Engineer: The target is human Hikeshi: MFGCLVAGRLVQTAAQQVAEDKFVFDLPDYESINHVVVFMLGTIPFPEGMGGSVYFSYPDSNGMPVWQLLGFVTNGKPSAIFKISGLKSGEGSQHPFGAMNIVRTPSVAQIGISVELLDSMAQQTPVGNAAVSSVDSFTQFTQKMLDNFYNFASSFAVSQAQMTPSPSEMFIPANVVLKWYENFQRRLAQNPLFW

The starting binder is a 97-residue minibinder: SDREELIELAERAAMKLEMALQGLADGTKRFAKRIIEYAITLLREIEELATTPEEEEIVEQAIEAAQEALQLLEQGKPDEVEEILQEAIELLEELIQ

Computed backbone of the complex, before any changes:
Amino acid sequence: MFGCLVAGRLVQTAAQQVAEDKFVFDLPDYESINHVVVFMLGTIPFPEGMGGSVYFSYPDSNGMPVWQLLGFVTNGKPSAIFKISGLKSGEGSQHPFGAMNIVRTPSVAQIGISVELLDSMAQQTPVGNAAVSSVDSFTQFTQKMLDNFYNFASSFAVSQAQMTPSPSEMFIPANVVLKWYENFQRRLAQNPLFW
Amino acid sequence: SDREELIELAERAAMKLEMALQGLADGTKRFAKRIIEYAITLLREIEELATTPEEEEIVEQAIEAAQEALQLLEQGKPDEVEEILQEAIELLEELIQ
Repeated sequence: MFGCLVAGRLVQTAAQQVAEDKFVFDLPDYESINHVVVFMLGTIPFPEGMGGSVYFSYPDSNGMPVWQLLGFVTNGKPSAIFKISGLKSGEGSQHPFGAMNIVRTPSVAQIGISVELLDSMAQQTPVGNAAVSSVDSFTQFTQKMLDNFYNFASSFAVSQAQMTPSPSEMFIPANVVLKWYENFQRRLAQNPLFW
Repeated sequence: SDREELIELAERAAMKLEMALQGLADGTKRFAKRIIEYAITLLREIEELATTPEEEEIVEQAIEAAQEALQLLEQGKPDEVEEILQEAIELLEELIQ
């Protein structure tokens, strides 16, 4: 029920579920990534009294995973932007992903999401540089996200001549995607924090 | 040492109150409440370590501020919560010096 977005890349919506309460996204070529967005897909909220702790993992010089707590997502804040550019040699955090054996791929990092009680999350402390602190940085990232979504959705547009009705398939007219893009840009320009 | 432990706990409590301020700014009242409650548990540990009247007074005032912040949050007065949390953070910074 989670998505992961990096500017200039396709959005990931198919997390690997590694436990009942744990989800992972792979981030290939993580050394070129400065920010990552983690968000809920919005159809199923966290159970009452629960939320998500968000971790970043990269392989150290020995190929062993180093996990760092980035922050949180909750029903009240279902999306968050994390800066990871300064974390790629940082100190590890305590983490709940000890059963995972994804190591030894030096160019691939991971985003881990652990569904936990809010009381447990309140005791955890994110690494110091993970949160985005600037409206200007947030606005720039959001514009890149909008461009990414538009390019992604447009790549699946089909002409009327190419359409074949199928009971199991749904189609999105390309103009709906453009309308969404324009509306979202307008709302963001009026209020960069509307979301 | 007891002083070193006191400073470490005070730094952690101050960080938690800063997280609570961020949670209130983001509209996450339930999570912010849980963070403030945890900060109070840290402040109670500081209270057990305090050895001077000055340290005891500072931590008692910080606990009172954090408890008042919880009451204001329950009353739906988040602007007043922000001010009270800033006061508690300043008290902890004085304790750390």

Where do they meet?

Analyst: The site includes a target helix carrying L118, D119, M121, A122 and Q123, the strand residue F72, and loop residues such as T74, G76, K77, Q124 and T125. Everything said here about structures and binding is computed, not measured.

Engineer: Tag the design with M to W at position 19 and R to Y at position 34: better, worse or tie?

Analyst: Far worse than the start, our reference, by prediction. Binder M19, in helix 1, rests against target F72 and P126, while R34, in helix 2, forms a salt bridge with target D119. Tryptophan adds bulk and tyrosine removes the charge, but the design has no reliable placement, and neither edit can be blamed alone.

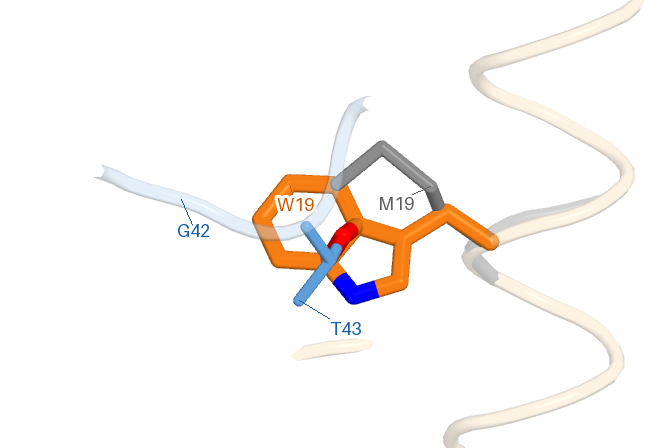
M to W at position 19 with target G42 and T43, showing the old side chain in gray, the new in orange and target residues in blue. The close-ups each come from a single predicted structure, whose polar contacts are dashed; some don't hold up in repeat predictions, and the text doesn't count them.

Engineer: Would dropping M to F at position 15 mean missing a better binder?

Analyst: No, predicted binding declines sharply. Binder M15, in helix 1, lies against target T125. With phenylalanine the binding arrangement becomes uncertain, perhaps because a rigid ring cannot fit where flexible methionine does.

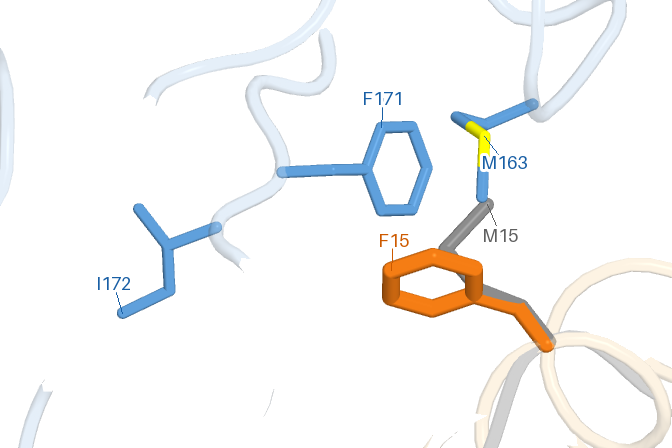
M to F at position 15, with target M163, F171 and I172.

Engineer: Does the design with R to D at position 30 bind less well than the reference?

Analyst: No, it is predicted to bind better and becomes the reference. This helix 2 position gives up a salt bridge to target E48, and the aspartate only grazes target L118, which binder R34 now also contacts. Those changes don't clearly explain the gain.

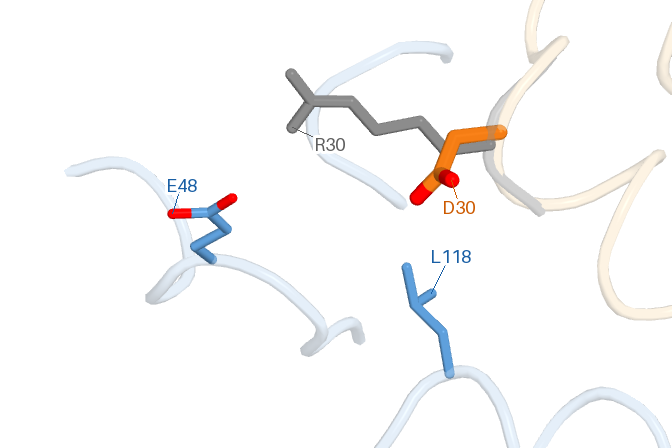
R to D at position 30, with target E48 and L118.

Engineer: D to I at position 30 with Y to L at position 38: keep or toss?

Analyst: Toss; modelled binding is far worse. In the reference's helix 2, D30 brushes target L118 and Y38 leans on target Q123. The edits remove a charge and an aromatic ring together, leaving no dependable structure to show which matters.

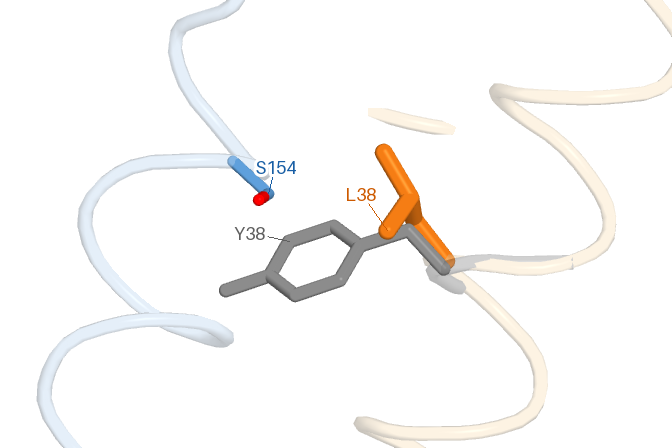
Y to L at position 38, with target S154.

Engineer: Better, worse or tie for K to N at position 16?

Analyst: Far worse, as predicted binding goes. Binder K16 reaches from helix 1 to hydrogen bond with the target backbone at A122 and Q124, and lies along Q123. Asparagine may be too short to do this, though its design has no trustworthy pose.

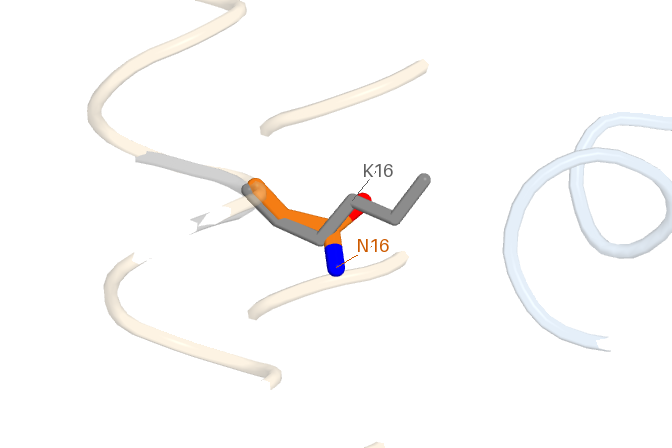
K to N at position 16 of the binder.

Engineer: I'm tempted to drop D to I at position 30 with F to L at position 31. Would I miss a better binder?

Analyst: No, computed binding declines. Binder I30 only grazes target L118, as aspartate does. Binder F31, in helix 2, spans target F72, T74, L118, M121 and A122, whereas leucine misses L118 and A122. The smaller side chain probably covers this largely hydrophobic patch less well, but the edits come together and contacts also shift elsewhere.

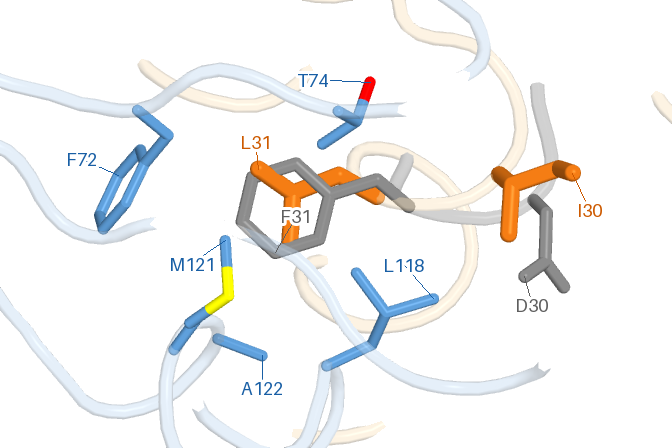
F to L at position 31 and D to I at position 30, with target F72, T74, L118, M121 and A122.

Engineer: With G to W at position 23 and D to E at position 30, is binding weaker?

Analyst: No, it is predicted to be better, and both edits enter the reference. In binder helix 1, G23 has no consistent contact, while tryptophan lies against target F72, T74 and K77. The longer binder E30 settles against target L118, though binder M19 loses target P126. Added packing plausibly helps, from either edit or both.

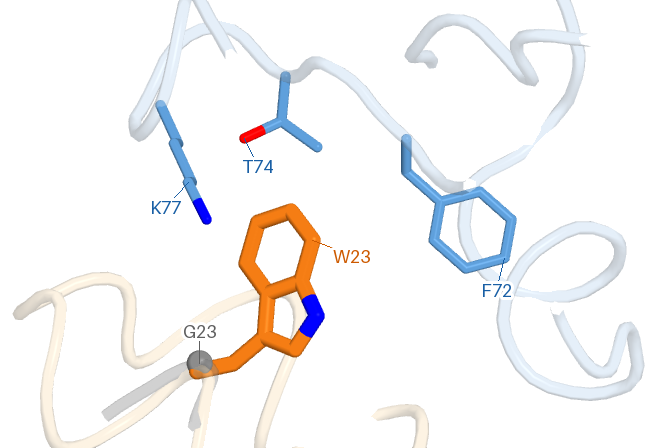
G to W at position 23, with target F72, T74 and K77.

Engineer: T to R at position 28: keep or toss?

Analyst: Toss; expected binding worsens greatly. Binder T28, in the loop between helices 1 and 2, touches target G76 and K77. The arginine design cannot be placed with confidence. A long, positive side chain may be unwelcome beside that lysine.

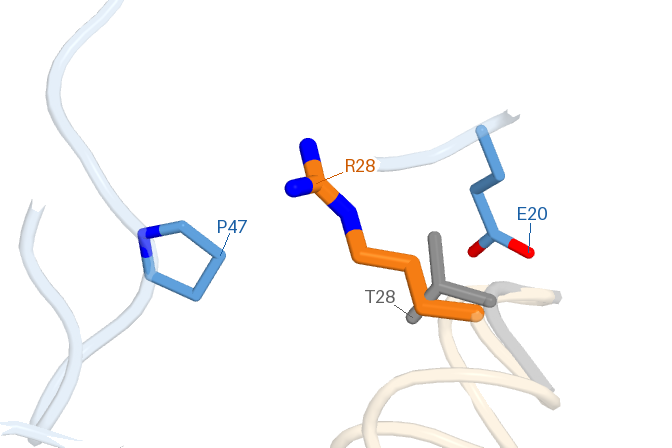
T to R at position 28, with target E20 and P47.

Engineer: How would you tag D to Q at position 26?

Analyst: Far worse in the predictions. Binder D26, in helix 1, forms a salt bridge with target K77. Glutamine still touches and hydrogen bonds to that lysine, suggesting that the charge matters. Binder M15 also loses target T125, and binder F31 loses target T74.

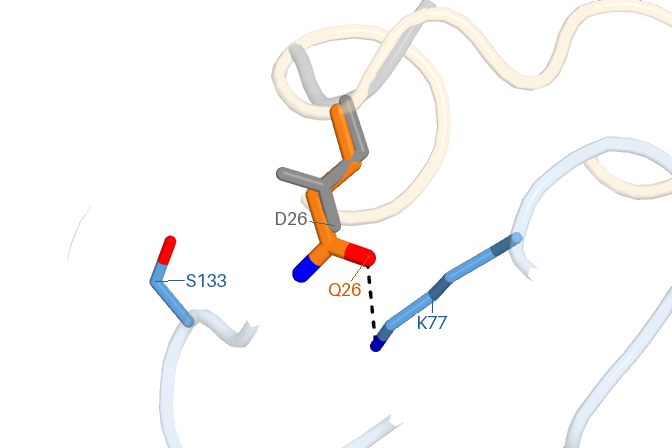
D to Q at position 26, with target K77 and S133.

Engineer: If I drop T to Q at position 28, do I miss a better binder?

Analyst: No, predicted binding is about the same, so the reference stays. Glutamine keeps threonine's contacts with target G76 and K77 and adds a hydrogen bond to the G76 backbone. Lost packing elsewhere, against target L118 and T74, may offset that.

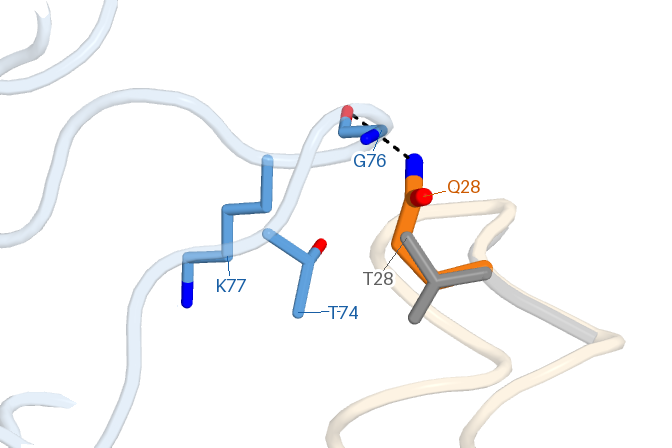
T to Q at position 28, with target T74, G76 and K77.

Engineer: Does T to D at position 28 weaken binding?

Analyst: No, modelled binding is far better, making this the reference. Aspartate keeps the contact with target G76, gives up packing against K77 and hydrogen bonds to T74. Given the arginine and glutamine results, a short, negative hydrogen bond acceptor seems to suit this loop, although no salt bridge appears.

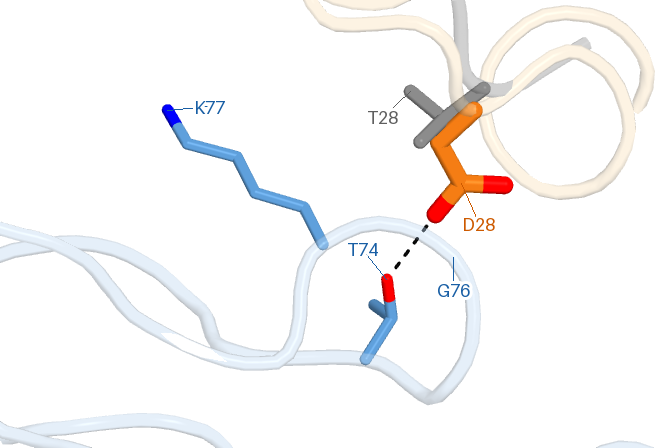
T to D at position 28, with target T74, G76 and K77.

Engineer: Keep or toss M to Y at position 19 with I to M at position 35?

Analyst: Toss; predicted binding worsens. Binder Y19 loses methionine's contact with target F72 and only skims T125 and P126. In binder helix 2, M35 touches target A122 just as isoleucine does. Binder E30 also ends up near the like-charged target E48. Losing F72 may contribute, but neither edit is isolated.

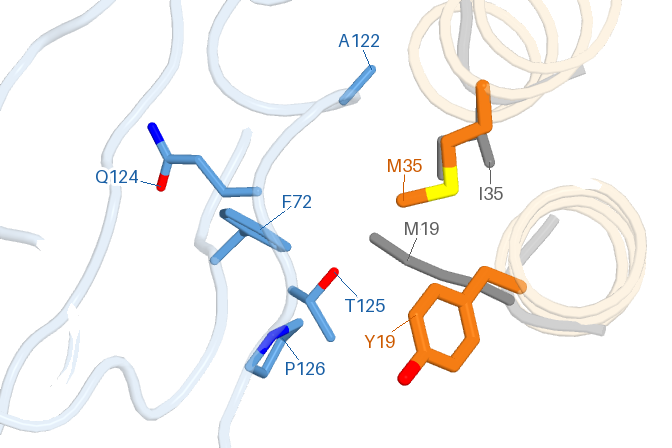
M to Y at position 19 and I to M at position 35, with target F72, A122, T125 and P126.

Engineer: Better, worse or tie for M to L at position 19 with I to D at position 35?

Analyst: Computed binding is far worse. The reference sets M19 against target F72 and I35 against target A122, while this design finds no convincing fit. Burying a charge against alanine could be costly, and branched leucine might also fit poorly.

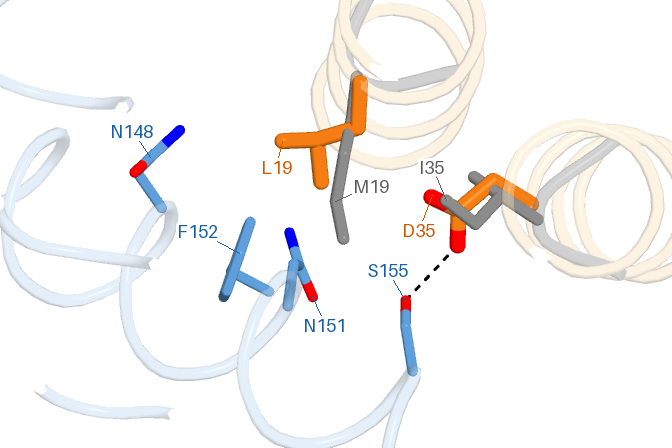
M to L at position 19 and I to D at position 35, with target N148, N151, F152 and S155.

Engineer: Would dropping K to Y at position 16 with R to F at position 34 cost me a better binder?

Analyst: No, predicted binding falls steeply. Binder K16 hydrogen bonds to the target backbone, and binder R34 touches target L118 and pairs with D119. Aromatic rings are probably poor substitutes for these flexible, positive side chains, but the new pose is too uncertain to interpret.

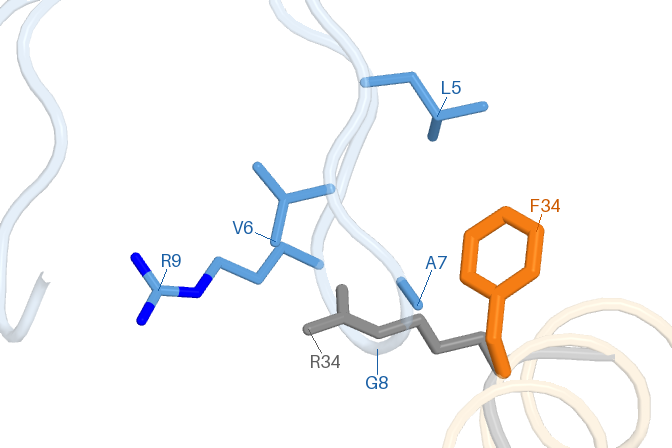
R to F at position 34, with target L5 through R9.

Engineer: Which design ranks highest overall?

Analyst: The one carrying G to W at position 23, T to D at position 28 and R to E at position 30. It is predicted to bind far better than the start, with a confidently modelled interface: SDREELIELAERAAMKLEMALQWLADGDKEFAKRIIEYAITLLREIEELATTPEEEEIVEQAIEAAQEALQLLEQGKPDEVEEILQEAIELLEELIQ

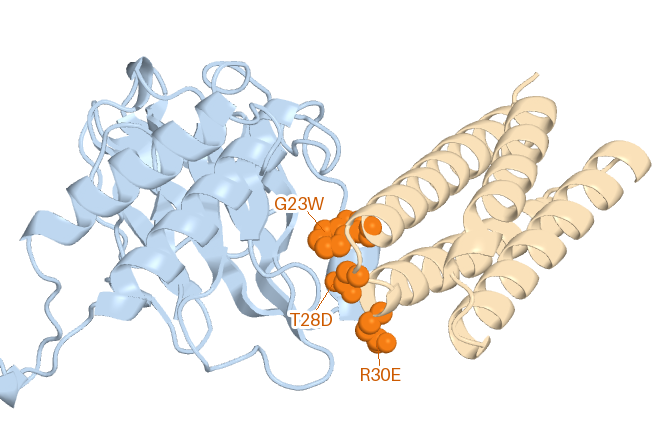
The whole final complex, with the target pale blue, the binder pale orange and side chains that differ from the start as orange spheres.

Engineer: What does this target want from a binder?

Analyst: The predictions favor hydrophobic binder residues M19, W23 and F31 around target F72, with I35 against target A122, though that evidence comes from paired edits. At the target's T74 to K77 loop, they favor short acidic side chains: binder D26 for a salt bridge and D28 for a hydrogen bond. Along the target helix and just beyond, they favor binder K16 reaching the backbone, flexible M15 against target T125 and, less certainly, R34 paired with target D119. Binder position 30 fares better acidic than as arginine.

They argue against phenylalanine at binder position 15, asparagine at 16, glutamine at 26 and arginine at 28. Aromatics at 16, 19 or 34, leucine at 31 or 38 and aspartate at 35 also look risky, although each appears only alongside another edit.